# Mutating a minibinder against a Bacillus PrcB C-terminal domain-containing protein

The target was the PrcB C-terminal domain-containing protein from Bacillus.

Target sequence: MMSKRKIGIMLLLSITTSVFVGCSNENTLMKKDTWTVKELKTQKEIKYELLDESVLNEGDMKSWYEKSSKEKGVHSKTDKEYTYIVIADGKKFTTGYGIELFDVRKANKDIVVGYNVVEPEKNTSIEEKESYPHMILRIKAEDEKIVGKKIKEK

Starting binder sequence: MSELFDYSKVKIEDFKGDTELYNIDGVTAYLIPTHATKETENSTYRYFILRRVNEKTKKRSEELLVIRISKEDGKPRIILLDDDAYKYLKQ

In silico complex, binder last:
């Protein structure tokens, strides 16, 4: 049996800064397709959990997941307790792609998922194989719009 | 009470052994540190196996998870790669 190590859960809410940015500057920011790390970090933190498909294995959630994981975009579906989020980049013809998550933040009324797509590294072994790079998250149930923003680091 | 793991606060040194991430519907997920690392001018990367175990059937699966810590801000970024996790175990 593998030894279990429990990391203490810190509920750290950097809440205050996102409430500050509820004006016309917020509307301009939400229209941008790409955010800087600084723009993302000034928004209110949202706690999230990284999941795999085994938690979306039944009913409407399964059907939604199977479709969402194959279509480029940031997709969401809410049940009673949680909002599930799929970050997907569509079909690829090699291994080596990935999704990089920076954070999940609340900007005014919207939930923002800051992410990038990781391309296969040069000088690594890749396979000619269909793949669907994606990431599954969940957050506490949220009625607001969930949007993805690509992140520019500088 | 349903509490969510906060990946935004993770430090590389926090993962000295296997870490349970969640247990949902009889599936337990573990984050297992490897010895694989990568150092660039701007970041440190640490490679982990994300293992899921179905507690009823004892079947398991594994994926590769990478934590990138930026040297500029010291904050983690979570990378889930669509690669065979066992490639990195053999390094």
């Amino acid at each position: 049996m593998m030894s279990k190590r429990k990391i203490g859960i810190m509920l750290l809410l950097s809440i205050t800064t996102s409430v500050f940015v509820g004006c016309s500057n917020e509307n301009t920011l939400m229209k941008k397709d790409t955010w800087t790390v600084k723009e993302l970090k000034t928004q209110k933190e949202i706690k999230y959990e990284l999941l795999d498909e085994s938690v979306l294995n039944e009913g409407d959630m399964k059907s939604w997941y199977e479709k969402s994981s194959k279509e480029k975009g940031v997709h969401s579906k809410t049940d009673k307790e949680y909002t599930y989020i799929v970050i997907a980049d569509g079909k690829k013809f090699t291994t080596g792609y990935g999704i990089e998550l920076f954070d999940v933040r609340k900007a005014n009324k919207d939930i923002v998922v800051g992410y990038n797509v990781v391309e296969p590294e040069k000088n690594t072994s890749i396979e000619e194989k269909e793949s669907y790079p994606h990431m599954i998250l969940r957050i506490k149930a949220e009625d607001e719009k969930i949007v993805g923003k690509k992140i520019k680091e500088k | 009470m349903s509490e969510l793991f906060d990946y935004s606060k993770v430090k590389i040194e926090d993962f000295k052994g296997d870490t349970e991430l969640y247990n949902i519907d009889g599936v337990t997920a573990y984050l297992i540190p490897t010895h694989a690392t990568k150092e660039t001018e701007n970041s440190t990367y640490r490679y982990f196996i994300l293992r899921r175990v179905n507690e009823k059937t004892k079947k398991r699966s594994e994926e590769l998870l990478v934590i990138r810590i930026s040297k500029e801000d010291g904050k983690p970024r979570i990378i889930l790669l669509d690669d065979d996790a066992y490639k990195y175990l053999k390094q």

All structures and binding changes described here were predicted by computation, not observed in experiments.

## 1. I32M+R68Y

In the starting binder, the first baseline, I32 had no steady contact with the target, while R68, on strand 5, formed salt bridges with target E100 and E153. Relative to the baseline, I32M+R68Y made a poorer predicted binder and was set aside. M32 stayed off the interface, and Y68 only hydrogen-bonded to target E100. Losing a positive charge between acidic side chains was the likeliest cost, although the mutations were not separated.

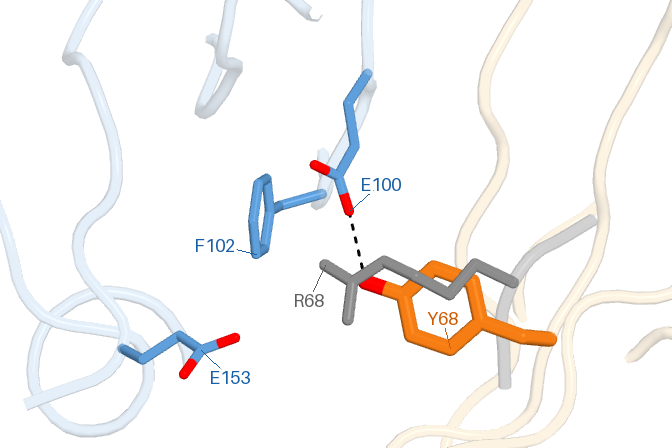
R68Y is shown near target E100, F102 and E153, with the old side chain gray, the new one orange and target residues blue. Dashes in these pictures mark polar contacts in a single prediction; a bond that most other predictions lack is treated as absent in the text.

## 2. S2K+F5I

In the binder's N-terminal loop, S2 hydrogen-bonded to target Y82, and F5 grazed target Y48 and E49. Following S2K+F5I, the binder was predicted to bind about as strongly as before, so the baseline stayed. K2 found no lasting partner, and I5 made the same glancing contacts as phenylalanine. Neither original side chain seemed to contribute much.

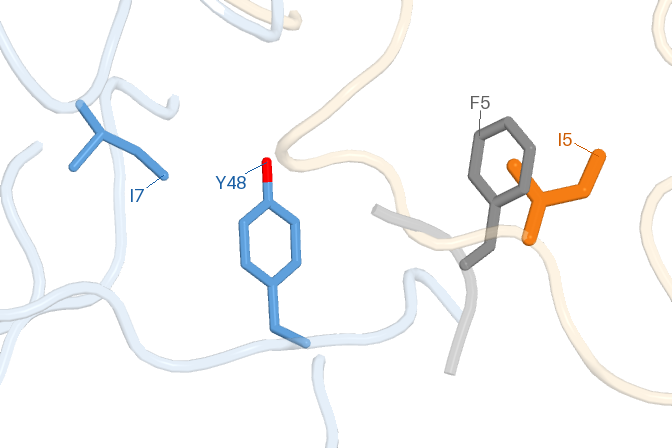
F5I is shown with target I7 and Y48.

## 3. I78M

Binder I78, on strand 6, was hydrogen-bonded backbone to backbone with target L101. With I78M, the computed association was on par with the baseline, and the mutation was not kept. M78 preserved that pairing and reached target Y48, while binder L4 lost its contact with the same tyrosine. One hydrophobic contact may simply have replaced another.

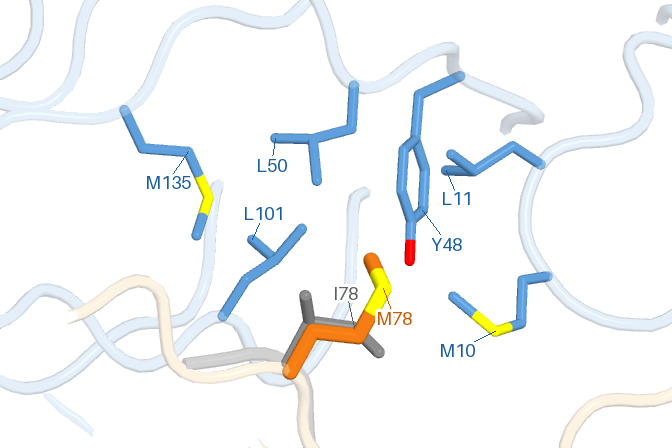
I78M is shown with target Y48, L50, L101 and M135.

## 4. S8I+L80K

Binder S8 lay in a loop, brushing target E45, Y48 and D103. Binder L80, on strand 6, paired with the backbone of target I99 and rested against M135. Predicted affinity after S8I+L80K stood level with the baseline, which was retained. The binder shifted and I8 made no steady contact, but K80 kept the leucine's interactions. Backbone pairing does not require a particular side chain, and lysine's aliphatic stem could plausibly stand in for leucine against methionine.

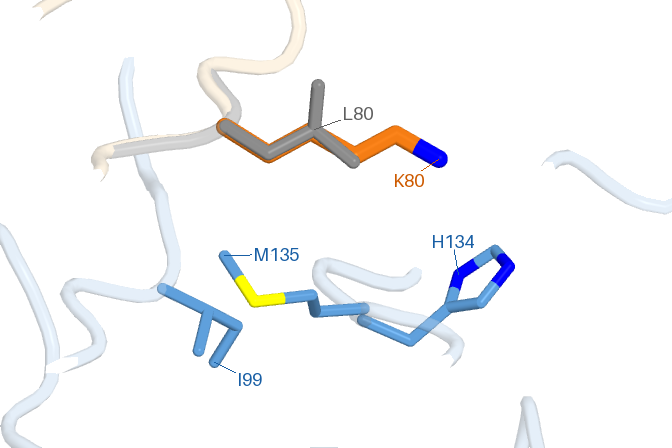
L80K is shown with target I99, H134 and M135.

## 5. R77N+L80A

Binder R77, on strand 6, lay against target E100 and F102 and formed a salt bridge with E153, but also sat near the like charge of target K41. Binder L80 still met target I99 and M135. Upon R77N+L80A, the modelled complex formed about as readily, and the baseline was unchanged. N77 kept the packing and hydrogen-bonded to target E100, shedding repulsion and salt bridge together. A80 lost target M135 but held the backbone of I99, suggesting that the main chain mattered most at position 80.

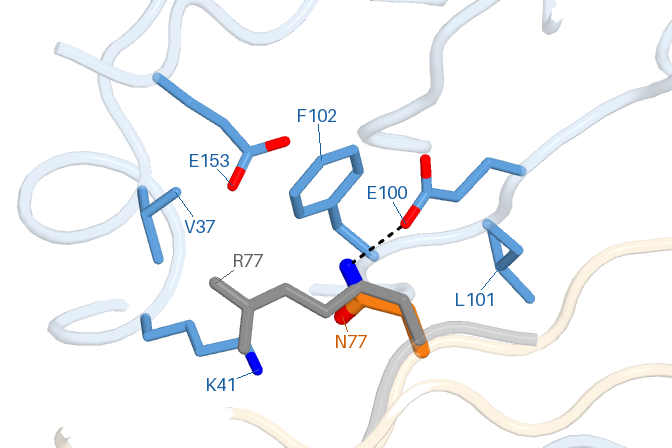
R77N is shown with target K41, E100, F102 and E153.

## 6. Y22K+L65E

Binder Y22, on strand 1, leaned on target L51, and binder L65, on strand 5, only skimmed target L50. Y22K+L65E gave a predicted binder equivalent to the baseline and was not adopted. K22 formed a salt bridge with target E49, while E65 remained marginal. Binder D25 gained a salt bridge to target R138, and binder R52 lost its own to target D52, so gains and losses may have cancelled.

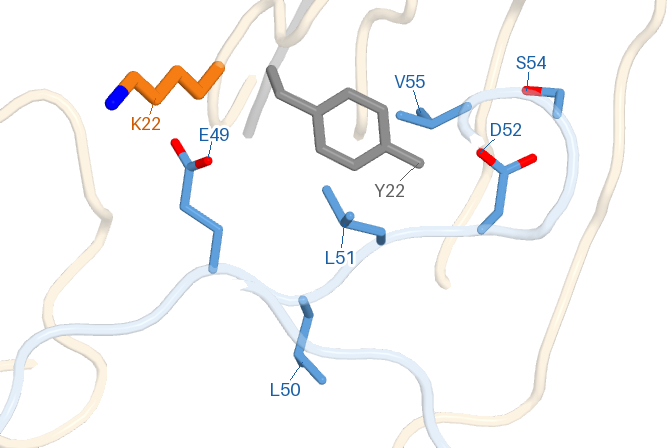
Y22K is shown with target E49, L50, L51 and D52.

## 7. E3Q

Binder E3, in the N-terminal loop, had no consistent partner on the target. Following E3Q, predicted binding was about as strong as before, and the baseline stood. Q3 only brushed target E49. A charge on this fringe of the interface apparently mattered little.

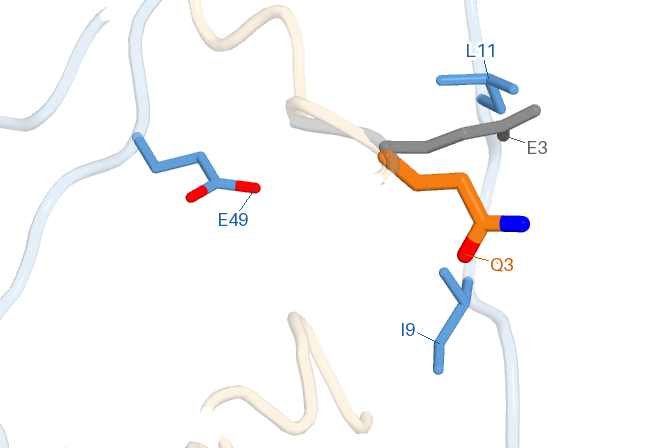
E3Q is shown with target I9, L11 and E49.

## 8. S8T+R77Y

Binder S8 touched the target only lightly, and binder R77 lay on target E100 and F102, attracted by E153 and repelled by K41. For the binder carrying S8T+R77Y, predicted association was favored over the baseline, and this design became the new baseline.

T8 made no steady contact, while Y77 packed against target E100 and F102. Elsewhere, binder I24 settled onto target E49 and L51, binder D25 paired with target R138, and binder Y7 lost its contacts. Asparagine had also removed the repulsion without a net gain in design 5, so the broad aromatic ring may have supplied the advantage. Neither mutation was tested alone, however.

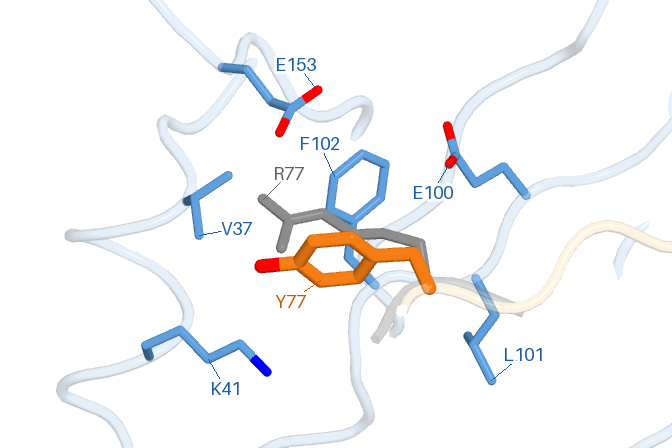
R77Y is shown with target K41, E100, F102 and E153.

## 9. L65K

Binder L65 had only a glancing contact with target L50. Predicted affinity after L65K fell far below that of the baseline, and the mutation was dropped. No reliable bound arrangement emerged. So slight a contact did not explain the loss, nor did burying a charge offer a simple answer, since glutamate had been tolerated here in design 6.

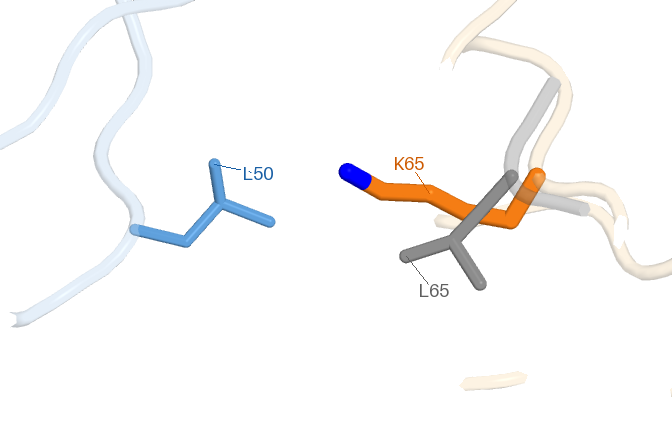
L65K is shown near target L50, with the variant overlaid on the earlier design's pose.

## 10. L65D+L81N

Binder L65 sat at the edge of target L50, and binder L81, on strand 6, packed against target V118. Upon L65D+L81N, the complex was predicted to form far less readily, so the baseline remained. D65 had no steady contact, and N81 lay against target G96 and G98 instead of the valine. Neighboring binder D82 lost its backbone bond to target G96. A polar amide probably suited the valine poorly, but position 65 could also have been responsible.

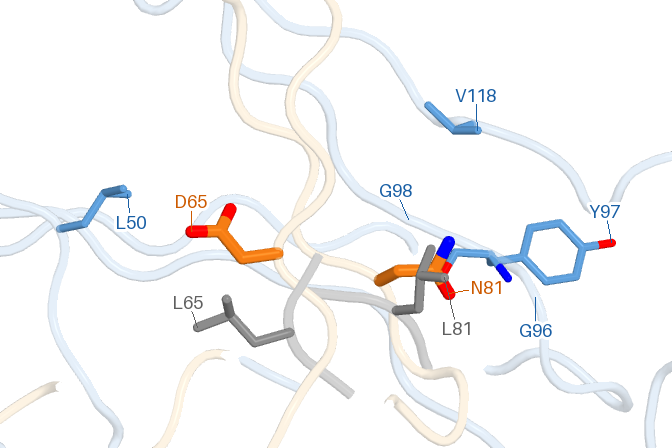
L81N and L65D are shown with target L50, G96, G98 and V118.

## 11. F5W+L81E

In this baseline, binder F5 made no steady contact, and binder L81 rested on target V118. F5W+L81E made a much poorer predicted binder than the baseline and was discarded. The complex could not be modelled with confidence. Glutamate would be costly to desolvate against valine, which agreed with design 10, though an effect of the bulky tryptophan could not be excluded.

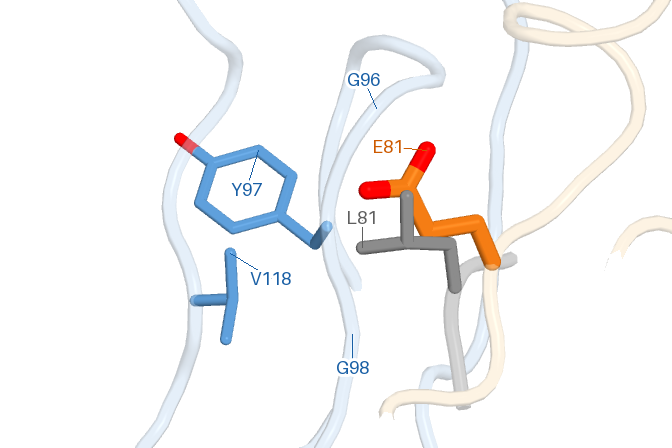
L81E is shown with target G96, Y97, G98 and V118.

## 12. Y7W

Binder Y7, in the N-terminal loop, had lacked a steady target contact since design 8. Following Y7W, the binder was predicted to bind more strongly, and it became the baseline. W7 packed against target Y48 and L50, and binder I78 gained packing against target L101. The larger indole ring probably reached a hydrophobic patch that tyrosine had ceased to cover. As the only mutation, Y7W could be credited with the gain.

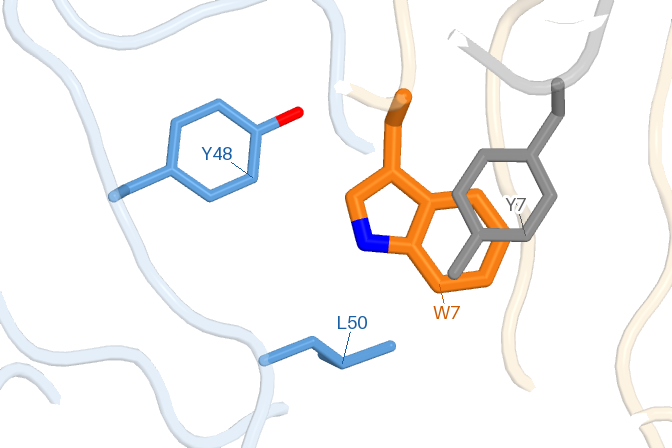
Y7W is shown with target Y48 and L50, with the old binder overlaid on the new pose.

## 13. G74N+D83K

Binder G74, on strand 6, had no regular target contact, and binder D83, in the following loop, lay against target G96. With G74N+D83K, predicted association was on par with the baseline, which was kept. Neither new side chain engaged the target. Binder D84 and K87 gained salt bridges with target K129 and E127, respectively, while binder D82 lost contact with target Y132 and P133. The loop appeared to have exchanged comparable interactions.

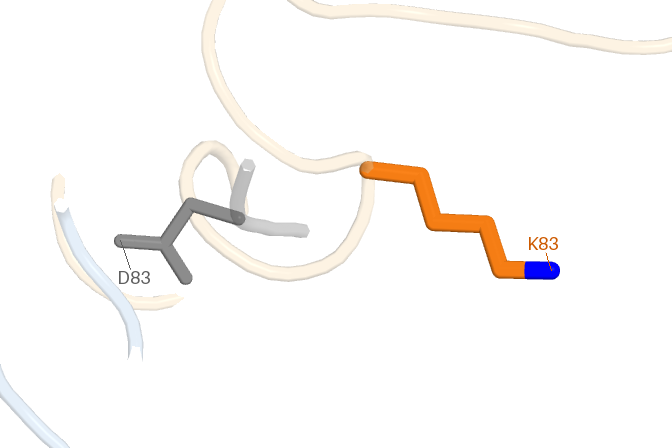
D83K is shown with the old binder overlaid on the new pose and no target residue close enough to draw.

## 14. E63Y+R68Q

On binder strand 5, E63 grazed target D52, and R68 bridged target E100 and E153. Computed affinity after E63Y+R68Q stood far below the baseline, and the pair was rejected. No dependable model of the complex resulted. Neutral glutamine could not replace arginine's salt bridges, a plausible cause in light of design 1, although E63Y may have contributed.

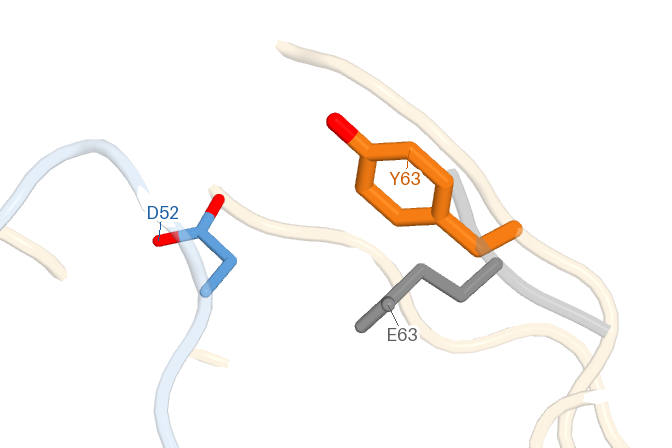
E63Y is shown near target D52, with the variant overlaid on the earlier design's pose.

## 15. I79P

Binder I79, in the middle of strand 6, packed against target E100 and V118. Upon I79P, the complex was predicted to form much less readily, leaving the baseline in place. The binder's placement became uncertain. Proline lacks a backbone NH and fits poorly within a β-strand, so it probably distorted the pairing of its neighbors with target L101 and I99, besides removing isoleucine's packing.

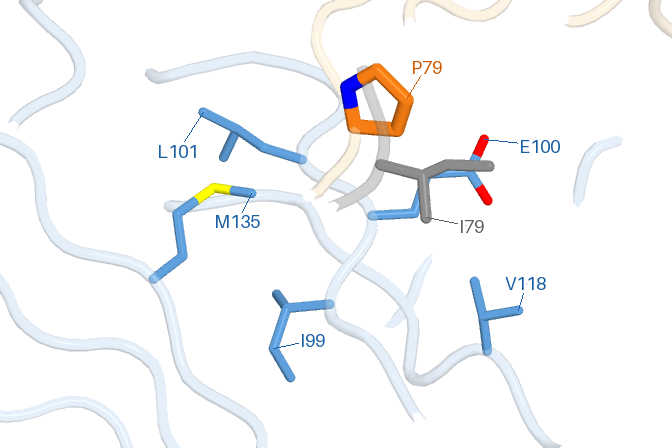
I79P is shown with target I99, E100, L101 and V118.

## 16. M1I+K38W

Binder M1 had no stable contact, whereas binder K38, on strand 3, lay against target E121 and formed a salt bridge with it. Relative to the baseline, M1I+K38W made a far poorer predicted binder and was not carried forward. The binder moved on the target, with I1 touching target K140 and W38 finding no steady partner. The lost charge pair was the more likely cause, though it was not isolated.

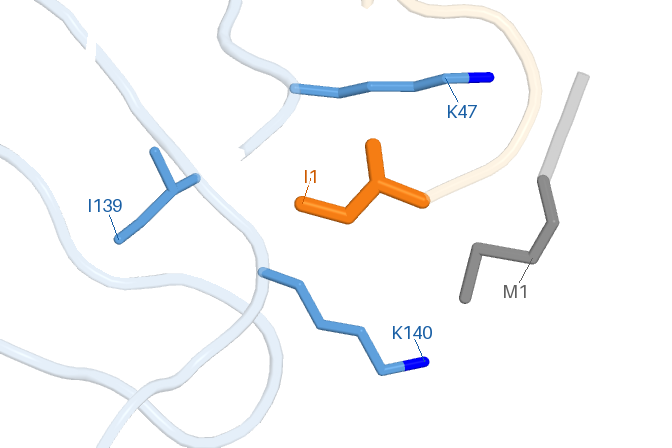
M1I is shown with target K47, I139 and K140, with the old binder overlaid on the new pose.

## 17. R68I+I78T

Binder R68 paired with target E100 and E153, and binder I78 both packed against target L101 and bonded to its backbone. Following R68I+I78T, predicted binding was much weaker, and the baseline held. In a shifted complex, I68 hardly reached target E100, while T78 contacted target E100, L101 and F102 without the backbone bond. Removing the arginine again accompanied a loss, perhaps compounded by disturbed strand pairing.

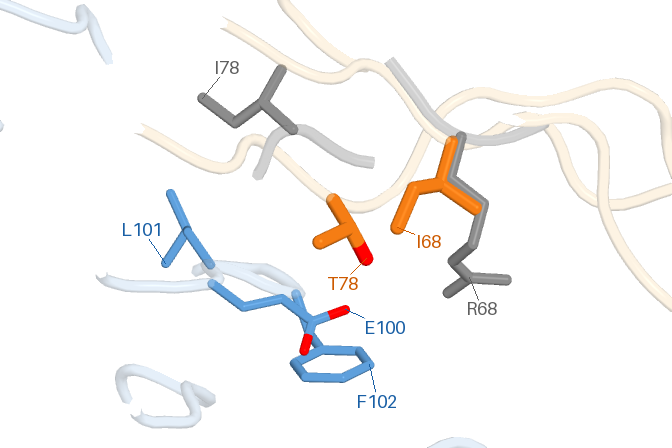
I78T and R68I are shown with target E100, L101 and F102, with the old binder overlaid on the new pose.

## 18. I24A+R52E

Binder I24, on strand 1, covered target E49 and L51. Binder R52, on strand 4, hydrogen-bonded to the backbone of target L50 and lay against target L51 and D52. For the binder carrying I24A+R52E, predicted association was strongly disfavored relative to the baseline, and neither mutation was kept. A24 merely brushed target R138, and E52 placed a negative charge beside target D52, as did binder E63. Lost packing and electrostatic repulsion probably both contributed.

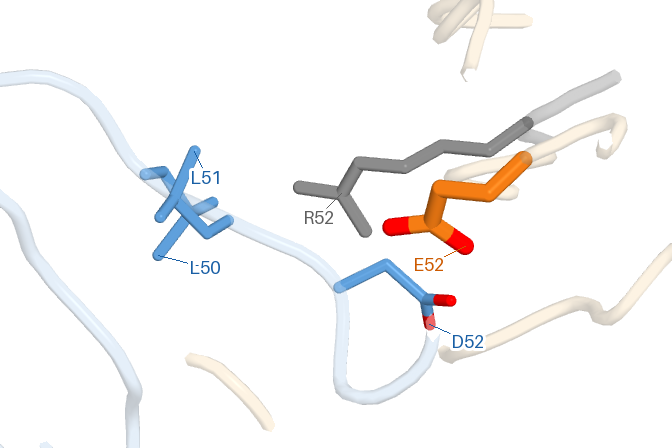
R52E is shown with target L50, L51 and D52.

## The final design and what the predictions favored

The best binder was design 12, carrying Y7W+S8T+R77Y. It was predicted to bind far better than the starting binder, with a confidently modelled interface.

Final binder sequence: MSELFDWTKVKIEDFKGDTELYNIDGVTAYLIPTHATKETENSTYRYFILRRVNEKTKKRSEELLVIRISKEDGKPYIILLDDDAYKYLKQ

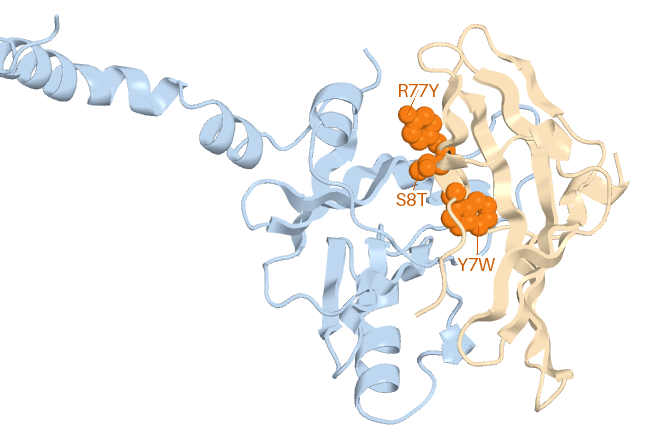
The final complex is shown with the target pale blue, the binder pale orange and the side chains that differ from the start as orange spheres.

The predictions favored an intact binder strand 6, with positions 78, 80 and 82 hydrogen-bonded to the target backbone at L101, I99, Y97 and G96. Side chains could vary at 78, which accepted methionine, and at 80, which accepted lysine or alanine. Hydrophobic residues were preferred at 79 and 81, toward target V118.

Around that strand, the favored design placed tryptophan at binder position 7 against target Y48 and L50, tyrosine at 77 against target E100 and F102, and isoleucine at 24 over target E49 and L51. Positive binder side chains faced acidic target residues: R68 at E100 and E153, K38 at E121, and R52 at D52. Apart from tryptophan, these preferences rested on paired mutations and were less certain.

The predictions argued against proline at binder position 79, polar residues at 81, removal of the positive charges at 38 and 68, and a small residue at 24 combined with an acid at 52. They also disfavored lysine, and possibly aspartate, at 65, a reminder that a residue with little target contact was not necessarily free to change.